# Designing a minibinder against transcription elongation factor GreAB

The target is transcription elongation factor GreAB from Betaproteobacteria.

Target sequence: MNTTLSNTERMLTEIDYFRLSKLDKLSYPIELEDGLDAAEVVDSAEIPDDVVTMNSLFVIADDTTGHRTQLRLCYPGNAAPAQGNISVLSPAGASMLGLRCGAIASWRSLQGEVRFARIVELLFQPEAAGDYSL

Starting binder sequence: SLEEAIEEIYRLGEEFEREIRRAPRSERVRIYLEYVERLRELARRYPEAAEHVEFVIELLDNIFYDEMGNYREIRRELERARRRRQ

Here is the predicted structure of the unmutated complex.
């Protein structure tokens, strides 16, 4: 059997879950809706330091080419393509929220293609630095 | 040069944000598709920059979703626009 889908658990801090729940749900891509429905919600102090949280700085890789990109996951209004800041409301950003290093994010692009990226490394996680205020 | 192409790729992302914000809603699909094509032309001309182009296209998607407001309806509008080109 060839199953390429990752059985990846998602984990969110209660603070991130609360703030995201206040966003207009009509703004949600399906990737965010699915992720919030499936996520394990934990205290901010208990989240593992290799989980992508809001405002985390992390590296993704294309598994086929090996090309690496540094990203920051941000709330809407803070998108800045020149700086690698992607919104959690984009399908790509939503698909990465709550994943651990080693997991593969998947999303459907506006071109209709399914895209994949592996979470390779967390460079900065606010929670690991003791910053719960965002 | 490759460095100049990479700078242009990111400049197009910033330019898109400004243009899409001021454009009437009826033009936003056309503008989005135009910028995607401009970026893909740069990837064809400079294959070493292709990862930057793909990154900026995903960020254009993010900006476009933010400006249009309804992600599911936007996906349907773009699918319809692509079918009409046939």
């Amino acid at each position: 059997m060839n199953t390429t889908l990752s059985n990846t658990e998602r984990m969110l801090t209660e603070i991130d879950y609360f703030r995201l729940s206040k966003l207009d749900k009509l703004s949600y891509p399906i990737e965010l809706e699915d992720g919030l429905d499936a996520a394990e919600v934990v205290d901010s102090a208990e989240i593992p330091d290799d989980v992508v949280t809001m405002n985390s700085l992390f590296v993704i890789a294309d598994d086929t080419t090996g090309h690496r990109t540094q990203l920051r996951l941000c709330y809407p209004g803070n998108a800045a393509p020149a700086q690698g800041n992607i919104s959690v409301l984009s399908p790509a950003g939503a698909s990465m929220l709550g994943l651990r290093c080693g997991a593969i994010a998947s999303w459907r692009s506006l071109q209709g293609e399914v895209r994949f990226a592996r979470i390779v490394e967390l460079l900065f996680q606010p929670e690991a630095a003791g910053d719960y205020s965002l | 040069s490759l460095e100049e192409a990479i700078e242009e790729i990111y400049r197009l992302g910033e330019e898109f944000e400004r243009e899409i914000r001021r454009a009437p809603r009826s033009e936003r699909v056309r503008i989005y598709l135009e910028y995607v094509e401009r970026l893909r032309e740069l990837a064809r001309r400079y294959p070493e920059a292709a990862e930057h182009v793909e990154f900026v296209i995903e960020l254009l998607d993010n900006i476009f979703y933010d400006e249009m407001g309804n992600y599911r309806e936007i996906r349907r509008e773009l699918e319809r626009a692509r079918r009409r080109r046939q």

Every structure and binding outcome described here is computed, not measured.

## I74L

Problem. Assume I74L is introduced into the starting binder, our first parent. Is binding predicted to drop?

Solution. No, it is predicted to stay level. Ile74, on binder helix 4, rests against Leu110 in a target loop, and leucine does the same. Either hydrophobic shape seems to serve. The parent is unchanged.

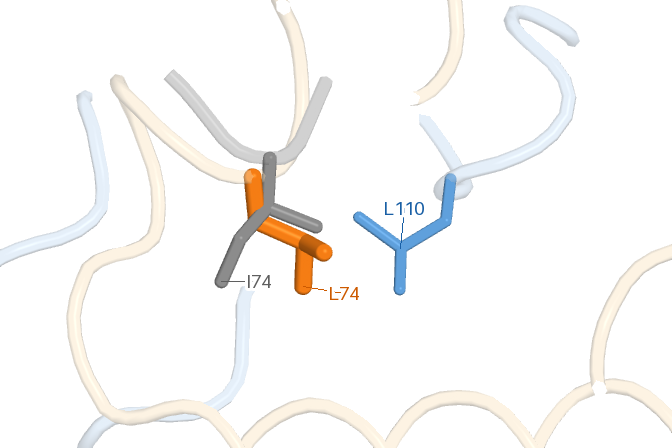
I74L beside target Leu110, with the old side chain gray, the new one orange and the target blue. Each close-up shows one of several predicted models, with close polar atoms joined by dashes; the text follows the consensus of the predictions, so the two can differ.

## Y32I

Problem. For the Y32I variant, in which direction does predicted binding move?

Solution. Downward. Tyr32, on binder helix 2, lies against target Leu110 and hydrogen-bonds to target Gln111. Isoleucine is shorter and its side chain cannot hydrogen-bond, which may explain why the variant has no reliable docking position. Tyr32 stays.

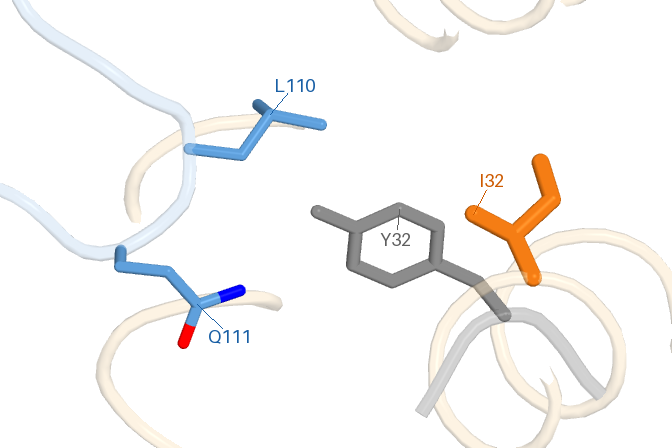
Y32I overlaid on the parent's pose, with target Leu110 and Gln111.

## F64L

Problem. What is F64L predicted to do to binding?

Solution. It strengthens predicted binding. Phe64, on binder helix 3, only grazes target Leu110, as does leucine, so the contacts do not explain the gain. The smaller side chain may fit better within the binder itself. This variant becomes the parent.

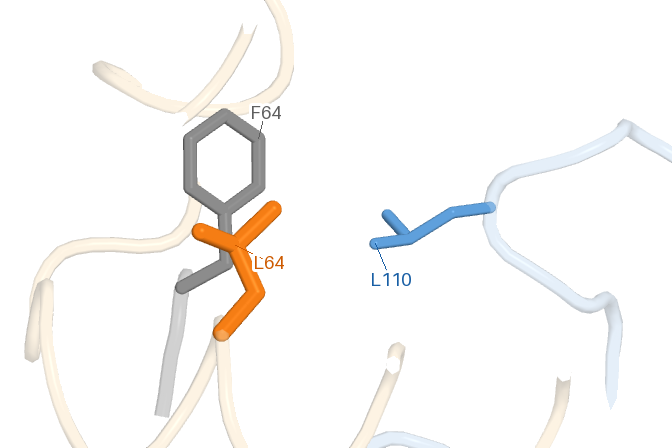
F64L near target Leu110.

## E54R

Problem. With E54R, is the binder expected to become less sticky toward the target?

Solution. No, it is expected to be about equally sticky. Glu54, on binder helix 3, forms a salt bridge with target Arg115 but sits near the like-charged target Glu113. Arginine merely brushes target Asp62, Thr65 and Arg115. Losing an attraction and a repulsion together may cancel out. Glu54 stays.

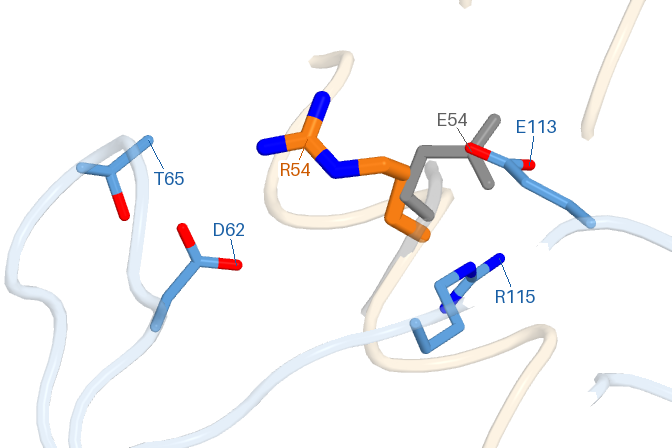
E54R with target Asp62, Thr65, Glu113 and Arg115.

## Y32R

Problem. Suppose the parent receives Y32R. Is binding predicted to drop?

Solution. Yes, it is predicted to drop. Arginine only skims target Leu110 and Gln111, giving up tyrosine's packing and hydrogen bond. Elsewhere, binder Glu17 gains contacts with target Ala80, Pro81 and Ala82, but the binder's Glu54 salt bridge and Leu59 packing disappear. A long polar side chain is apparently no substitute for the ring, and the variant is set aside.

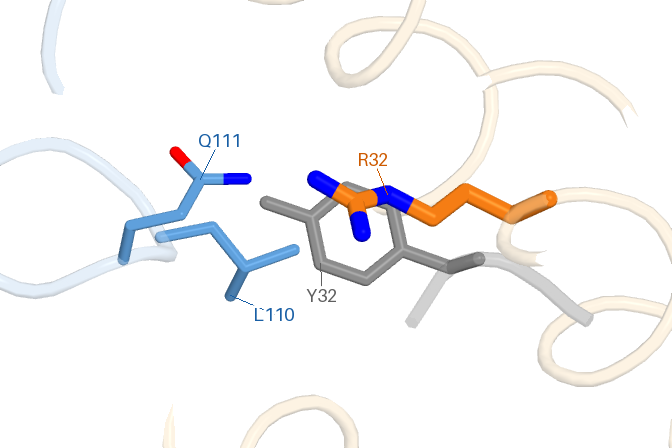
Y32R with target Leu110 and Gln111.

## Y32H, L33Y, N62A and D66V

Problem. For the variant combining Y32H, L33Y, N62A and D66V, indicate the direction of any predicted change in binding.

Solution. Sharply downward, with no dependable model of the complex. In the parent, Tyr32 and, marginally, Leu33 meet the target's Leu110–Gln111 loop. On helix 3, Asn62 contacts target Pro81 and Ile86, while Asp66 contacts target Ala79 and Pro81. Both patches are altered at once, so no single substitution can be blamed. None is kept.

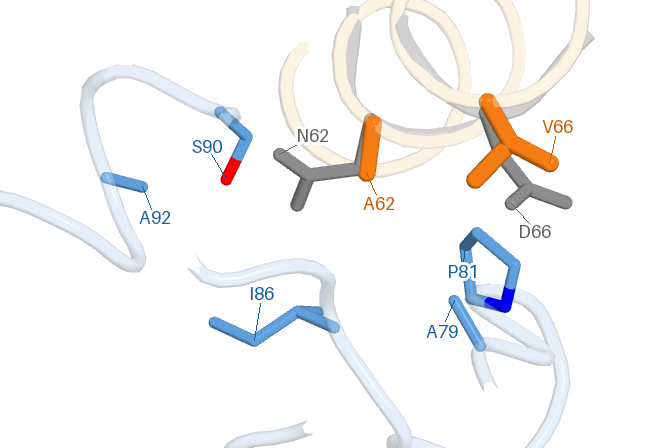
D66V and N62A overlaid on the parent's pose, with target Ala79, Pro81 and Ile86.

## D61V

Problem. How does D61V affect predicted binding?

Solution. It weakens it. Asp61, on binder helix 3, both touches target Leu110 and hydrogen-bonds to its backbone. Valine keeps only the packing. The binder shifts, gaining contacts at target His67 and Ala82 while its Tyr32 loses hold of Leu110 and Gln111. The backbone bond probably helps position the whole interface, and Asp61 is retained.

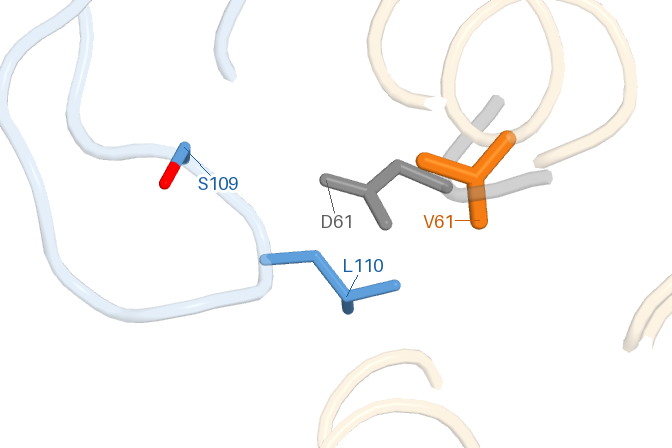
D61V with target Ser109 and Leu110.

## L64I

Problem. Does L64I make the modelled binder less sticky?

Solution. No, its predicted stickiness is about the same. Isoleucine, like leucine, makes only glancing contact with target Leu110. This position seems to accept either medium-sized aliphatic side chain. The parent keeps Leu64.

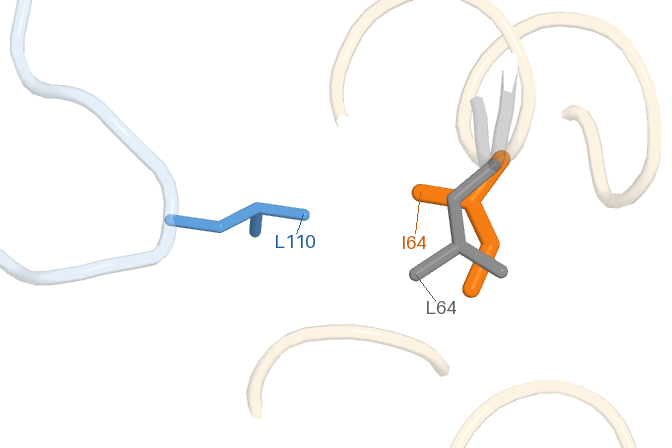
L64I near target Leu110.

## F55V, I63L, Y71R and R82A

Problem. Assume F55V, I63L, Y71R and R82A are introduced together. Is binding predicted to fall?

Solution. Yes, it is predicted to fall. On binder helix 3, Val55 loosens phenylalanine's contact with target Thr69, while Leu63 keeps target Pro81 and adds Ala79. On helix 4, Ala82 loses arginine's faint contact with target Leu110 and Gln111.

Binder Tyr71 lies against target Pro29 and Pro91, a natural pairing of rings. Arg71 gives up Pro91 but gains hydrogen bonds to the target backbone at Leu26 and Tyr28, plus a salt bridge with target Glu33. Extra polar contacts thus do not guarantee improvement, although the individual effects cannot be separated. The parent stands.

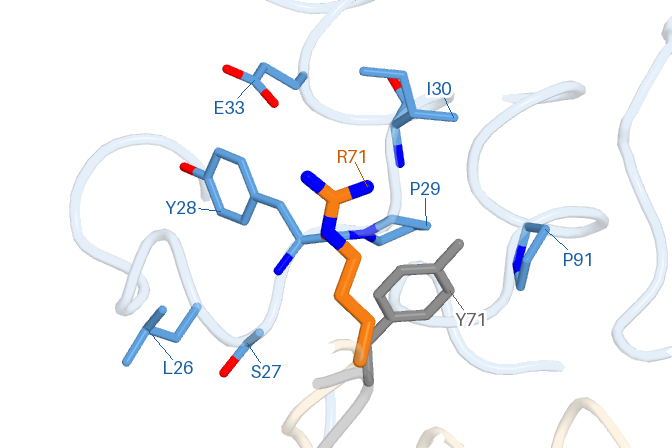
Y71R with target Leu26, Tyr28, Pro29, Glu33 and Pro91.

## Y32I, L33T, R72Y and I74D

Problem. Which way does predicted binding go with Y32I, L33T, R72Y and I74D combined?

Solution. Steeply downward, and no trustworthy binding pose emerges. Y32I is already unfavorable alone. L33T changes a residue that grazes target Gln111, R72Y replaces one resting on target Leu26, and I74D puts a charge where isoleucine meets the hydrophobic target Leu110. That charge is plausibly costly, but it is not tested separately. All four are discarded.

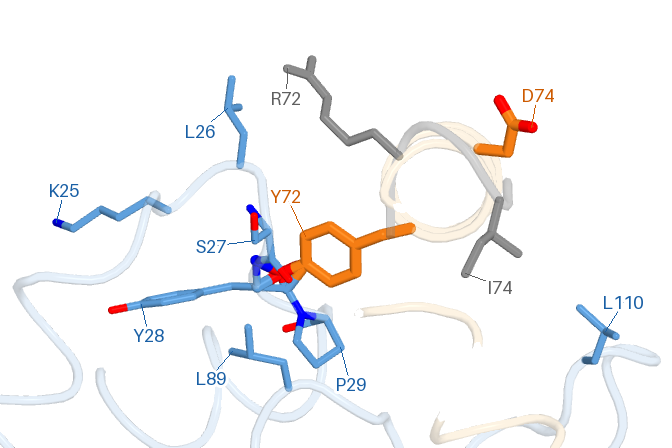
R72Y and I74D overlaid on the parent's pose, with target Leu26 and Leu110.

## E51D, F55E, D61E and R72M

Problem. What do E51D, F55E, D61E and R72M together do to predicted binding?

Solution. They weaken it. Binder Asp51 and Met72 make looser contacts than their predecessors with target Thr65 and Leu26, respectively. Glu55 trades packing against target Thr69 for a hydrogen bond to target His67. Glu61 preserves the backbone bond to target Leu110 and also reaches Ser109. Lost packing may outweigh these gains, but no one substitution is isolated. The parent is unchanged.

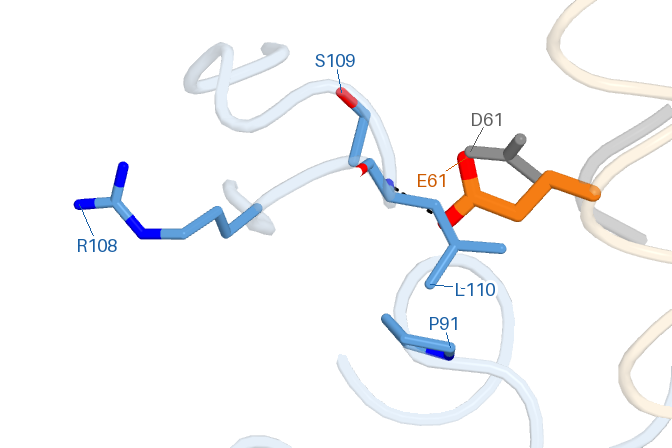
D61E with target Ser109 and Leu110.

## L59N

Problem. With L59N, does the binder become less sticky in the predictions?

Solution. Yes, it is predicted to be less sticky. Leu59, on binder helix 3, sits against target Pro81, which asparagine hardly reaches. Proline's nonpolar ring likely suits a hydrocarbon partner better than an amide. Leu59 stays.

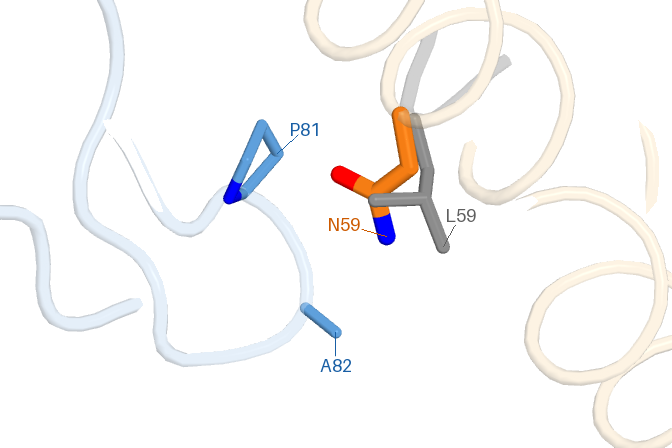
L59N with target Pro81 and Ala82.

## Y32Q

Problem. Suppose Y32Q is introduced. Is binding predicted to drop?

Solution. Yes, it is predicted to drop greatly, and the binder can no longer be placed with confidence. Glutamine can hydrogen-bond but has no broad face to lay against target Leu110. Together with the isoleucine and arginine results, this suggests that tyrosine's value lies in covering Leu110 while also bonding to target Gln111. Tyr32 is kept.

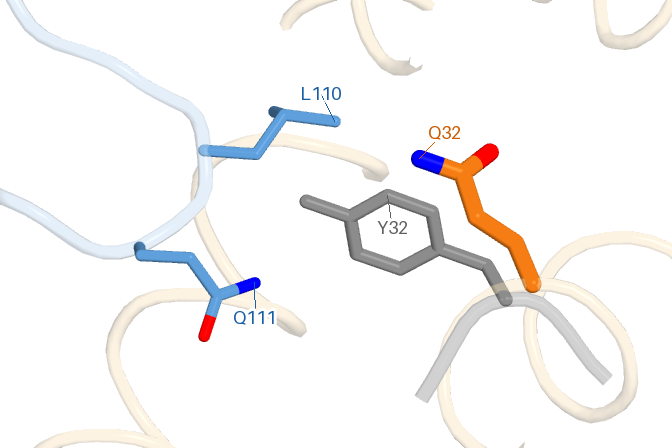
Y32Q overlaid on the parent's pose, with target Leu110 and Gln111.

## L64P

Problem. For the L64P variant, indicate the direction of any predicted change in binding.

Solution. Far downward, leaving no credible docking position. Leu64 has so little contact with target Leu110 that losing it is an unlikely cause. Proline lacks the backbone NH that a helix needs and probably distorts binder helix 3, which carries much of the interface. The variant is dropped.

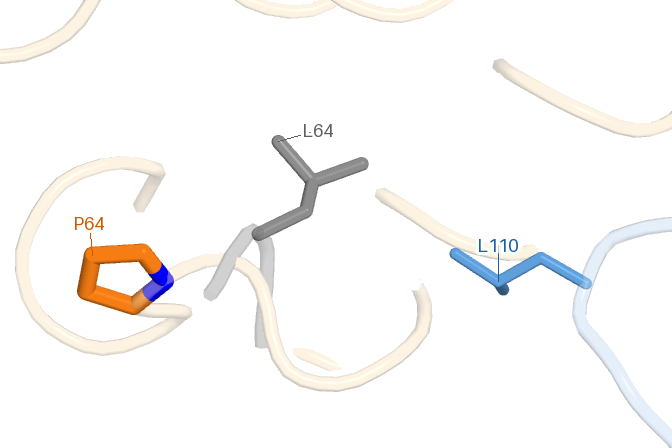
L64P overlaid on the parent's pose, near target Leu110.

## E58D

Problem. What is E58D expected to do to binding?

Solution. It is expected to strengthen binding. Glu58, on binder helix 3, touches and hydrogen-bonds to target Trp107 and forms a salt bridge with target Arg115. Aspartate keeps only the salt bridge, so the contacts alone do not account for the gain. The shorter acid may hold that bridge with less flexibility or crowding. This variant is the new parent.

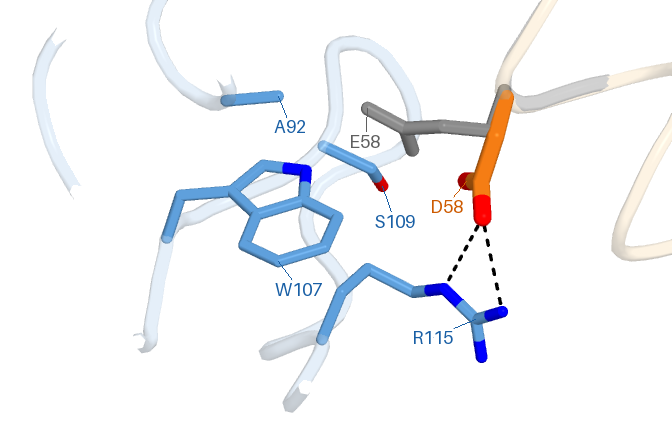
E58D with target Trp107 and Arg115.

## F55R

Problem. Is the F55R variant predicted to be less sticky toward the target?

Solution. No, it is predicted to be stickier. Binder Phe55 rests against target Thr69, whereas arginine lies along His67 on a target strand and hydrogen-bonds to it. A long side chain with a polar tip may suit this polar surface. Glu55 also bonds to His67, without the packing, but the other substitutions in that variant prevent a clean comparison. F55R is carried forward.

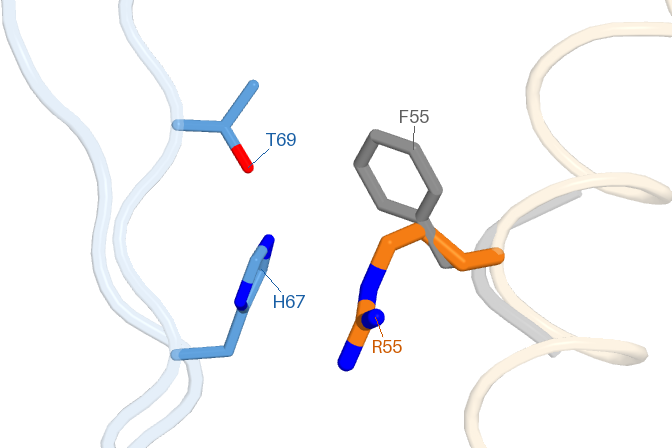
F55R with target His67 and Thr69.

## Y32R, E51D, Y65V and R82K

Problem. Assume Y32R, E51D, Y65V and R82K are made together. Is binding predicted to decline?

Solution. Yes, it is predicted to decline severely, with no reliable pose. Binder Glu51 and Arg82 have only fringe contacts in the parent. Tyr65, however, spans target Ser90, Pro91 and Leu110 from helix 3, a reach that valine is unlikely to match. Removing both tyrosines beside Leu110 is a plausible cause, though only Y32R has been tested alone. The parent stands.

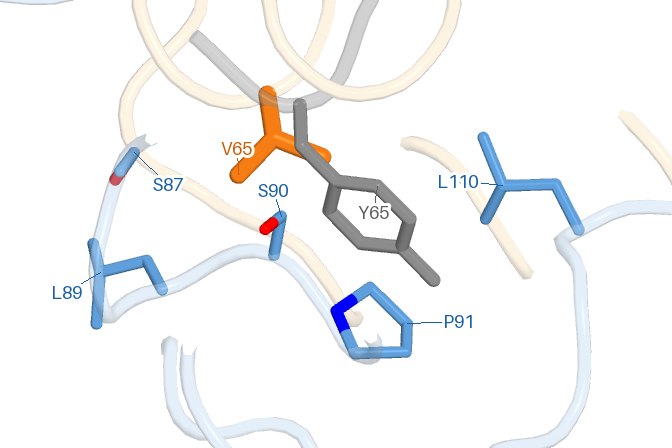
Y65V overlaid on the parent's pose, with target Ser90, Pro91 and Leu110.

## N62L

Problem. In which direction does N62L move predicted binding?

Solution. Strongly downward, and the complex cannot be modelled convincingly. Binder Asn62 nestles against target Pro81 and Ile86, nonpolar neighbors that would seem to welcome leucine. The parent's contacts do not explain this result. The variant is not adopted.

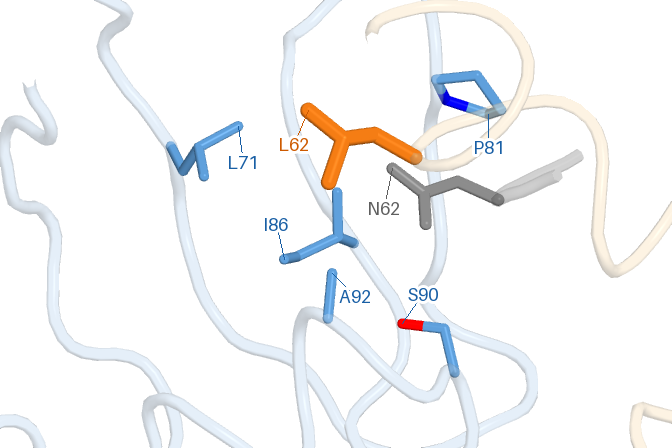
N62L overlaid on the parent's pose, with target Pro81 and Ile86.

## I9V, R28K, V29A and N62L

Problem. What do I9V, R28K, V29A and N62L together do to predicted binding?

Solution. They strengthen it. Binder position 9, on helix 1, and positions 28 and 29, on helix 2, have no lasting target contact before or after. Leu62 now settles against target Pro81 and Ile86, as asparagine does in the parent.

Since N62L alone is so unfavorable, its effect depends on one or more of the other substitutions. All three shrink a side chain and may adjust how the binder's helices fit together. Whether leucine itself contributes to the gain is unknown. All four are carried forward.

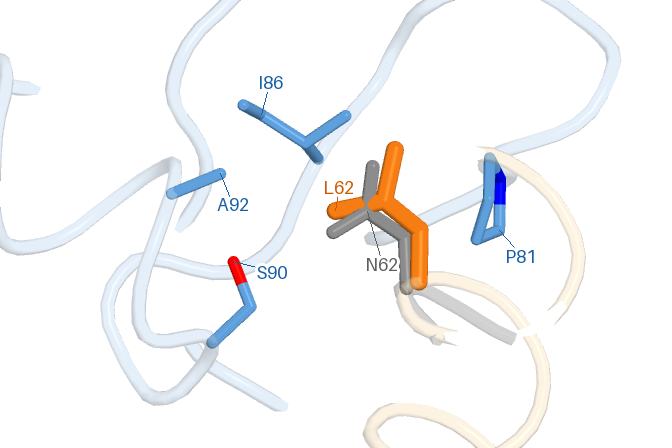
N62L with target Pro81, Ile86, Ser90 and Ala92.

## What this target wants from a binder

The best design carries I9V, R28K, V29A, F55R, E58D, N62L and F64L. It is predicted to bind far better than the starting binder, with a confidently modelled interface.

Final sequence: SLEEAIEEVYRLGEEFEREIRRAPRSEKARIYLEYVERLRELARRYPEAAEHVERVIDLLDLILYDEMGNYREIRRELERARRRRQ

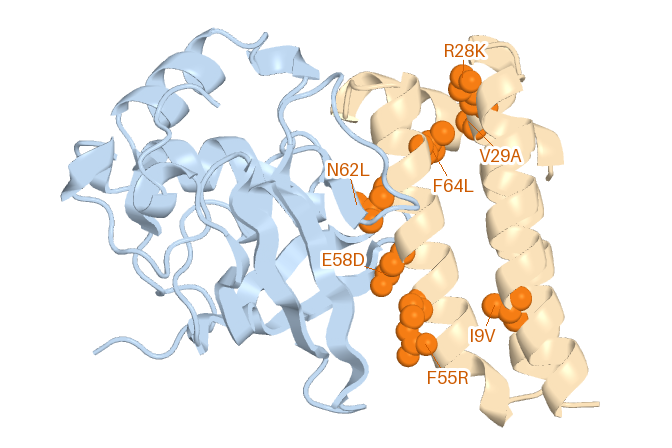
The final complex, with the target pale blue, the binder pale orange and side chains that differ from the start as orange spheres.

The predictions favor surrounding target Leu110 with aromatic and aliphatic side chains, here binder Tyr32, Tyr65, Ile74 and Leu78, with leucine also acceptable at 74. Hydrogen bonds secure the same loop: binder Tyr32 and Arg40 bond to Gln111, and Asp61 and Arg82 to the Leu110 backbone. Single substitutions give the clearest support to Tyr32 and Asp61.

At target Pro81, the predictions favor a hydrophobic residue at binder position 59, accompanied in the final design by Leu62, Ile63 and Asp66. Binder Tyr71 covers target Pro29 and Pro91, though it is never varied alone.

Along the target's strands, they favor a short acid at binder position 58, which joins Glu54 in pairing with Arg115, and arginine at 55 against His67. In the final model, Arg55 keeps its packing but not its hydrogen bond. Binder position 64 does best with leucine or isoleucine.

The predictions disfavor replacing binder Tyr32, removing the hydrogen bond at 61, making 59 polar, placing proline in helix 3, and introducing Leu62 without its accompanying substitutions.